The target was a DUF1659 domain-containing protein from Alkalibacillus.

Target sequence: MAQKIDSQLQLIYQTGVDGEGNSVFKTQRYNNVKPEATNDQVMTVAQALSNLCDHALSEAVRQDDTLLVGDQN

Starting nanobody sequence: QVQLQESGGGLVQAGGSLRLSCAASGNIDSILFLGWYRQAPGKEREFVAGIEDDKTGYADSVKGRFTISRDNAKNTVYLQMNSLKPEDTAVYYCAAIDIKTLLLYWGQGTQVTVSS

Backbone model:
């Protein structure tokens, strides 16, 4: 049976520009996102956490791992 | 699971002050974030202020007027609201993030009404 087994939230902040003019990014990762959480719920968490960071949030990414067990339904 | 109970809302004249409280209970050992949101009629819920350890953040519309603080001994977060304006009228919600689940927990809300 298919089971979502892990979810991770990644917050990607633009932290500056390097000596060659390229944008510099830092990724903050949060494990233990409840697999059943909706994307709206996860986005709300991403926004809440980003409001405490001095850097602009460039992207919020949800990464899910799903165990496929072979049953067709 | 975390339970949040807001208090301190009410009616106040423009220019006045209110202090909101949010008491957290339940599995509070791993609270990462505590904060305040608000929702005015016909608008989406918006961020007001948040605190994580010593780090604080504020919406631009409230900077310099509102101050968030935390009393760890009482597991309570406060929002001191000064120089209140009619546009601050809203239901104010306490919010918490538990680091172990990365879910946002909400209180039931407290009404703040600022009259001209």
């Amino acid at each position: 049976m298919a089971q979502k087994i892990d979810s991770q939230l990644q917050l990607i902040y633009q932290t500056g520009v390097d000596g060659e003019g390229n944008s510099v990014f830092k990724t903050q990762r949060y494990n233990n996102v409840k697999p059943e959480a909706t994307n709206d719920q996860v986005m709300t968490v991403a926004q809440a956490l980003s409001n405490l960071c001095d850097h602009a949030l460039s992207e919020a990414v949800r990464q899910d791992d799903t165990l496929l067990v072979g049953d067709q339904n | 699971q975390v339970q949040l109970q807001e208090s301190g809302g009410g009616l106040v004249q423009a220019g006045g002050s209110l202090r909101l409280s949010c008491a957290a209970s339940g599995n509070i050992d791993s609270i990462l974030f505590l904060g305040w949101y608000r929702q005015a009629p016909g608008k989406e819920r918006e961020f007001v202020a948040g605190i994580e350890d010593d780090k604080t953040g504020y919406a631009d519309s409230v900077k310099g007027r509102f101050t968030i603080s935390r009393d760890n001994a009482k597991n309570t977060v406060y929002l001191q609201m000064n120089s209140l304006k009619p546009e601050d009228t809203a239901v104010y919600y306490c919010a918490a993030i538990d680091i172990k689940t990365l879910l946002l927990y909400w209180g039931q809300g407290t009404q703040v009404t600022v009259s001209s």

All structures and effects on binding described here were computed, and none was measured.

The first step, G50->M in the nanobody's CDR2 (residues are numbered sequentially along each chain), lowered predicted affinity. The glycine had only grazed target L52, and with methionine the binder could not be placed reliably on the target. A long side chain may not have fitted where there had been none, and the starting design was kept.

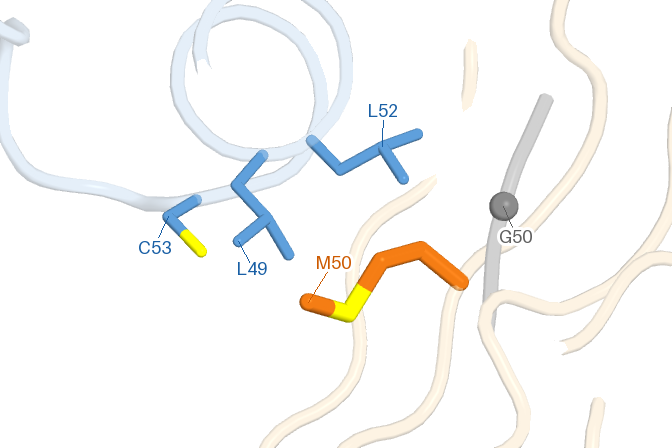
G50->M beside target L49, L52 and C53, with the old residue in gray, the new side chain in orange and target residues in blue. Throughout, dashed lines are the polar contacts of just the one model drawn; some don't hold up in repeat predictions, and the text doesn't count them.

F33->W, in CDR1, was favored by the calculation and became the best design so far. The phenylalanine had rested against A48 and L52 on a target helix. Tryptophan kept both contacts, added target L49 and formed a hydrogen bond to the backbone of A48. The indole probably suited this spot because it offers both a broad face for aliphatic side chains and an NH for a backbone carbonyl.

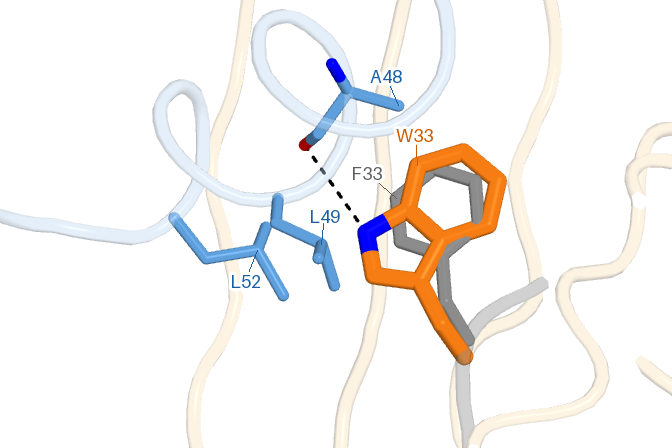
F33->W with target A48, L49 and L52.

In CDR3, I97->M gave lower predicted affinity and was dropped. Methionine lay against target V45 and L49, as isoleucine had, but binder W33 lost its contact with L49. The longer, more flexible side chain may have disturbed the packing that the two binder residues shared around that leucine.

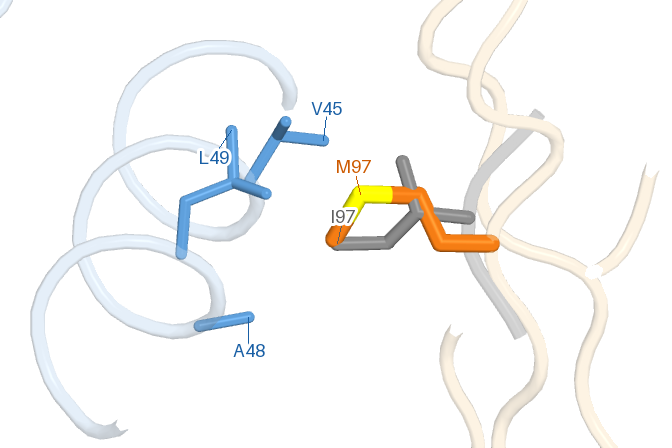
I97->M with target V45, A48 and L49.

The calculation disfavored G57->N in CDR2, so the glycine stayed. It had sat at the fringe of target N51 and L52, and the asparagine variant yielded no dependable model of the complex. Crowding or a backbone shape that needed glycine could have been responsible, but there were no new contacts to judge by.

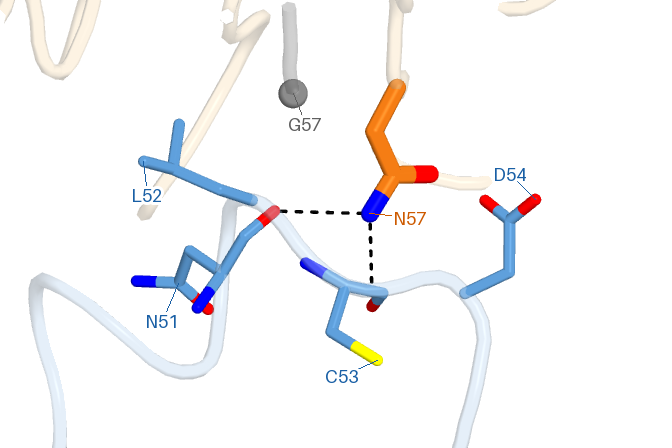
G57->N near target N51, L52, C53 and D54.

With W33->V, predicted affinity was far lower, and tryptophan was retained. No convincing binding arrangement emerged for the variant. Valine is hydrophobic, but it has no side-chain donor for the backbone of target A48 and was probably too short to cover A48, L49 and L52 as the indole had.

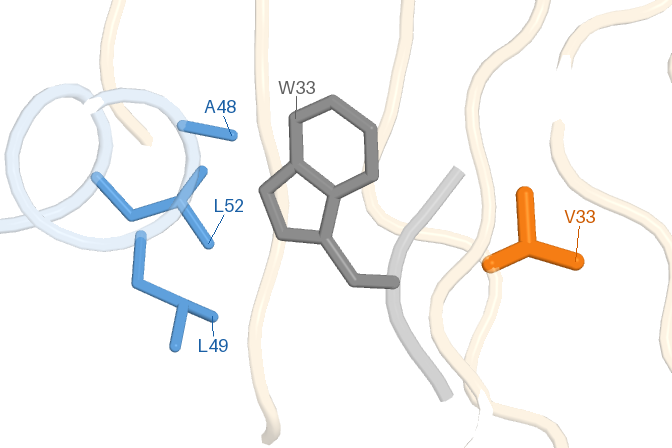
W33->V with target A48, L49 and L52.

G50->A left predicted affinity about the same and was not carried forward. The added methyl group turned a glancing contact with target L52 into closer packing, without evident benefit. Set beside the methionine result, this suggested that the position had room for a small side chain only.

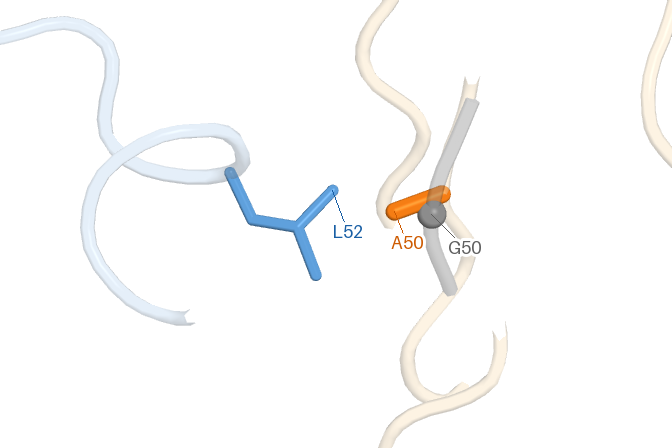
G50->A beside target L52.

G50->R was strongly disfavored and was discarded. Where glycine had lain lightly against target L52, arginine left the binder's placement uncertain. It would have brought both bulk and charge up against a hydrophobic side chain, which may be why the penalty was so large.

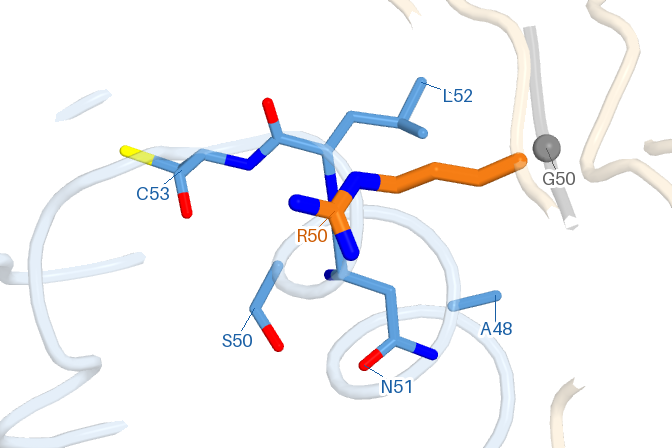
G50->R laid onto the earlier design's pose, with target A48, S50, N51, L52 and C53.

The calculation was indifferent to I99->L in CDR3, and isoleucine remained. The old side chain had brushed target Y30 and N31, while the new one brushed Y30 and L49. Neither isomer packed closely, so rearranging the same few carbons apparently mattered little.

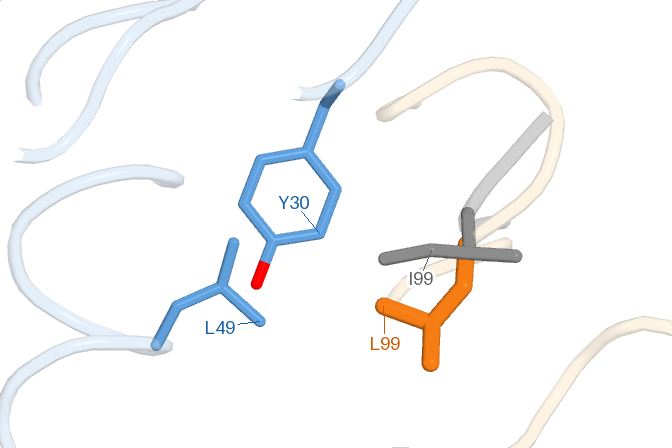
I99->L with target Y30 and L49.

L102->F, further along CDR3, made no appreciable difference to predicted affinity and was not adopted. Leucine had contacted target L9, Y30 and V33. Phenylalanine kept Y30 and V33, gave up L9 and reached V45 and L49, while binder L103 gained a contact with target Q41. The site accepted an aromatic ring, but the added contacts did not translate into an advantage.

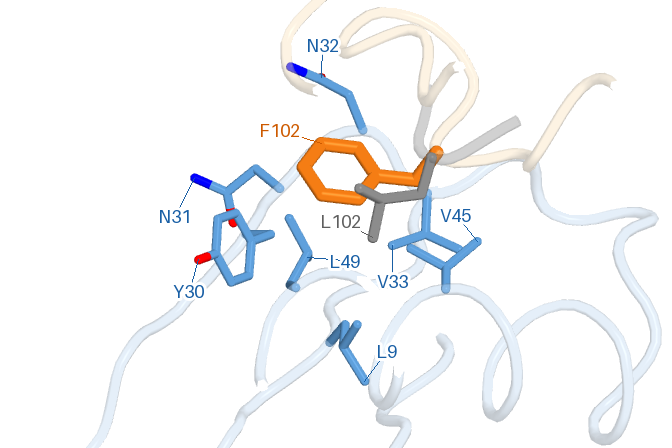
L102->F among target residues including L9, Y30, V33, V45 and L49.

Predicted affinity was much lower after E52->V in CDR2, and the glutamate was kept. It had made only marginal contact with target L49 and L52, yet the valine variant had no well-defined bound position. Those slight contacts did not explain so large a loss. A beta-branched residue may have altered the loop, or the glutamate may have had a polar role that this model did not show.

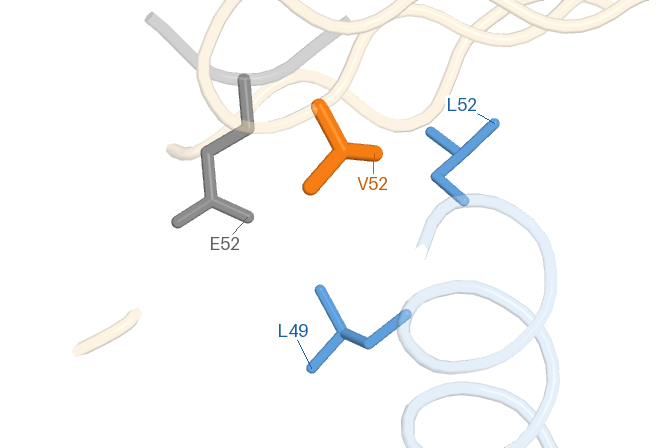
Binder E52->V with target L49 and L52.

L102->M raised predicted affinity and joined W33 in the best design so far. Methionine kept leucine's contacts with target L9 and V33, lost Y30, and extended to A37, Q41, V42 and V45. An unbranched, flexible side chain could plausibly follow this mostly nonpolar surface in a way that neither leucine nor a rigid phenyl ring could.

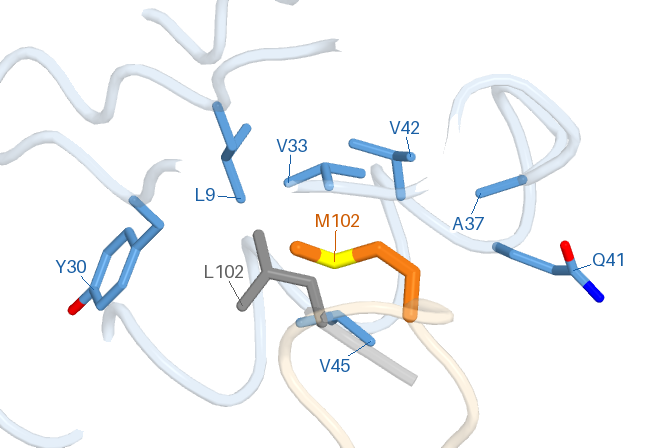
L102->M with target L9, Y30, V33, A37, Q41, V42 and V45.

The neighboring mutation T101->D was disfavored, and the step was not kept. Threonine had skimmed target K34, A37 and Q41, whereas aspartate settled against K34. An acid beside a lysine looks attractive, but no salt bridge appeared in the model. In this setting, the carboxylate may have given up water without receiving enough in return.

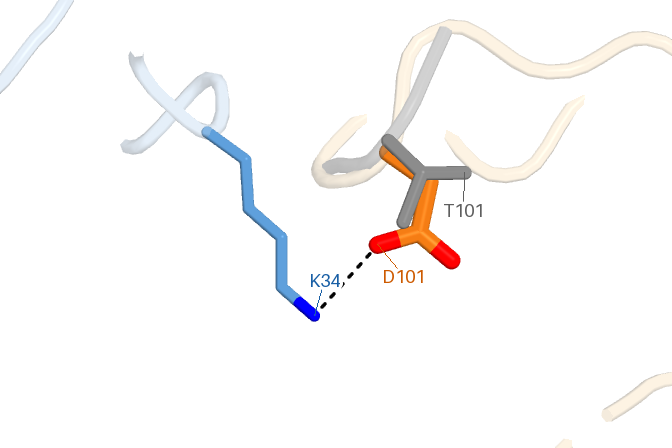
T101->D beside target K34.

Predicted affinity was higher with L104->M, which was carried forward. This CDR3 leucine had only just reached target T44, while methionine packed against A48, one turn further along the helix. Alanine's small side chain leaves room for a partner to lie close to a helix, and the longer methionine may have taken advantage of that.

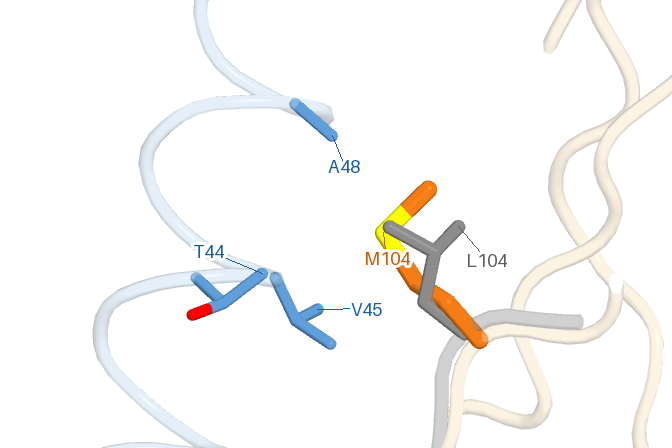
L104->M with target T44, V45 and A48.

T101->D was then tried on the design carrying M104, where it gave far lower predicted affinity and was set aside. Threonine and aspartate both stayed at the edge of target K34, A37 and Q41, so the contacts offered no account of the drop. A charge without a good partner remained one possible cause.

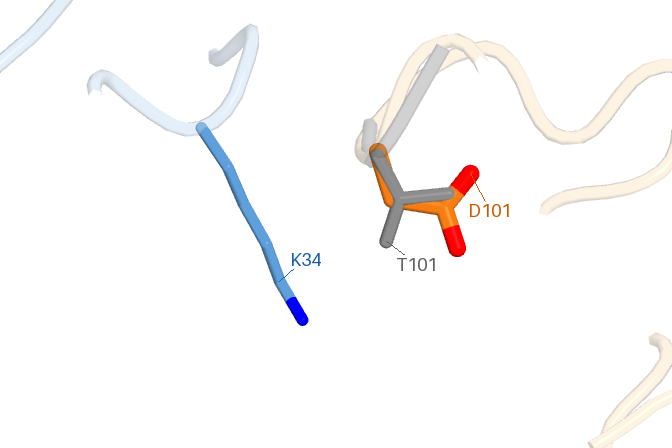
T101->D in the design carrying M104, with target K34.

The double mutation I99->S/T101->D was favored and became the best design so far. Binder I99 had been in faint contact with target V33, and serine was similarly loose against N31 and N32. D101 replaced threonine's light contacts with a backbone-to-backbone hydrogen bond to target K34. The binder also shifted on the target. Its W33 recovered the packing and hydrogen bond with target A48, which had been absent from the preceding best model, and its M102 gained target Y30. Binder E52 lost a hydrogen bond to Y30, along with its packing on target Y30 and L52.

Since aspartate alone had been strongly disfavored in the same background, serine made the difference when D101 was present, perhaps by letting CDR3 settle differently. I99->S was never tried alone, so it remained unknown whether the aspartate added anything. The bond to target K34 did not require it, as T101 had made the same backbone bond in the starting design.

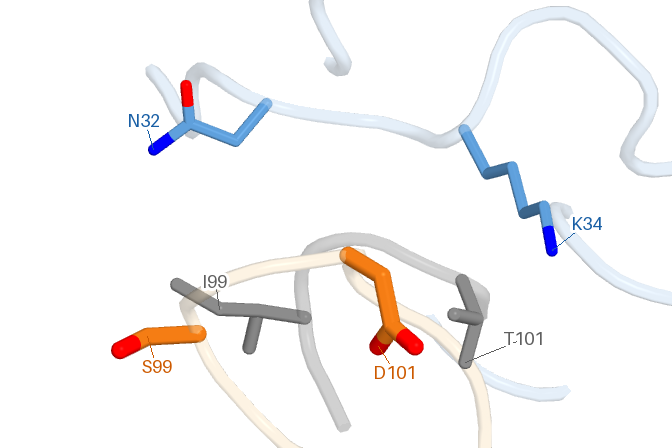
I99->S/T101->D with target N32 and K34.

K55->Y in CDR2 was neutral in the calculation, and lysine was left in place. Both side chains had only a tenuous contact with target L52, so the ring apparently found little surface to cover. Binder S99 gained a backbone hydrogen bond with target N32, with no clear effect on the outcome.

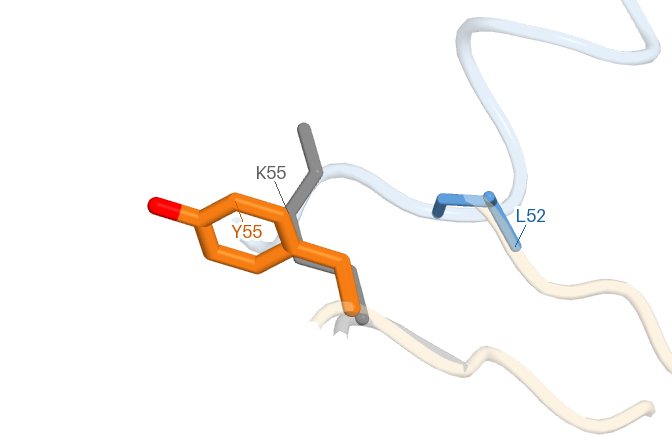
K55->Y near target L52.

I97->Y sharply lowered predicted affinity and was rejected. Isoleucine had fitted against target V45 and L49, whereas the tyrosine variant produced no trustworthy complex. Together with the methionine result, this pointed to a confined hydrophobic site that preferred a compact, branched side chain.

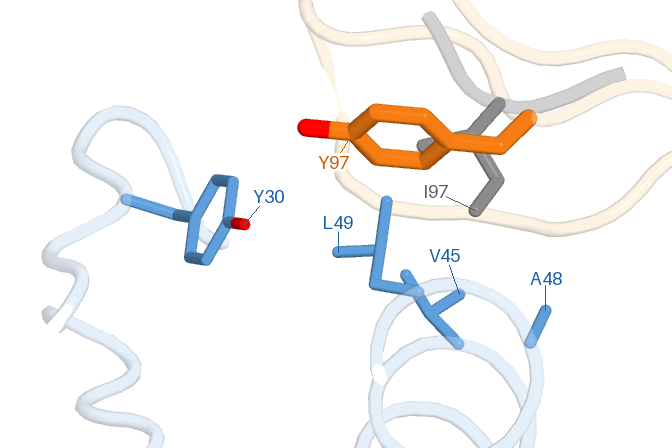
I97->Y with target Y30, V45, A48 and L49.

The best design overall carried F33->W/I99->S/T101->D/L102->M/L104->M. Its predicted affinity was far higher than that of the starting nanobody, and its interface was modelled with confidence.

Final nanobody sequence: QVQLQESGGGLVQAGGSLRLSCAASGNIDSILWLGWYRQAPGKEREFVAGIEDDKTGYADSVKGRFTISRDNAKNTVYLQMNSLKPEDTAVYYCAAIDSKDMLMYWGQGTQVTVSS

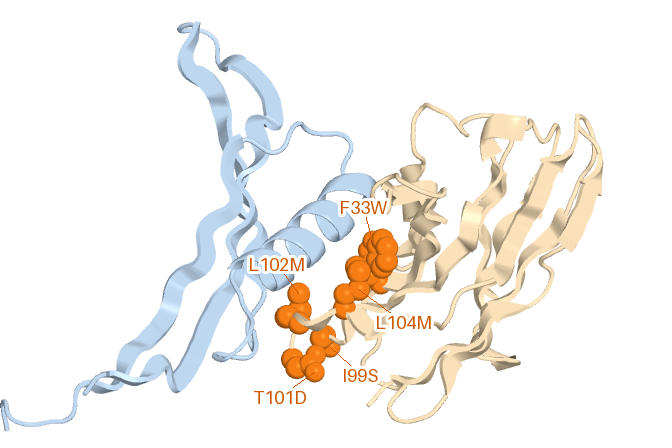
The whole final complex, with the target in pale blue, the binder in pale orange and the side chains that differ from the start as orange spheres.

The predictions favored a binder that covered the target's hydrophobic helix face at V45, A48, L49 and L52, together with nearby Y30 and V33. At binder position 33 they preferred tryptophan, which spanned three of the helix residues and hydrogen-bonded to the A48 backbone. At position 97 they preferred isoleucine, set against target V45 and L49. Binder L32 bridged target Y30 and L49, framework F47 met target N51, and binder L103 lay against target K34, although none of these three binder residues was varied.

Elsewhere in CDR3, the calculation favored flexible, nonpolar methionine at 102 and 104. Their contacts depended on the pose: in the final model M102 lay on target Y30 and V33, and M104 was no longer among the main contacts. Position 101 held target K34 through its backbone, and aspartate was favored there only together with the small, polar serine at 99.

In CDR2, the predictions supported glycine or alanine at binder position 50, glycine at 57 and glutamate at 52, even though these positions were not among the main final contacts. They argued against long side chains at 50, asparagine at 57, valine at 33 or 52, longer or bulkier replacements for I97, and T101->D on its own.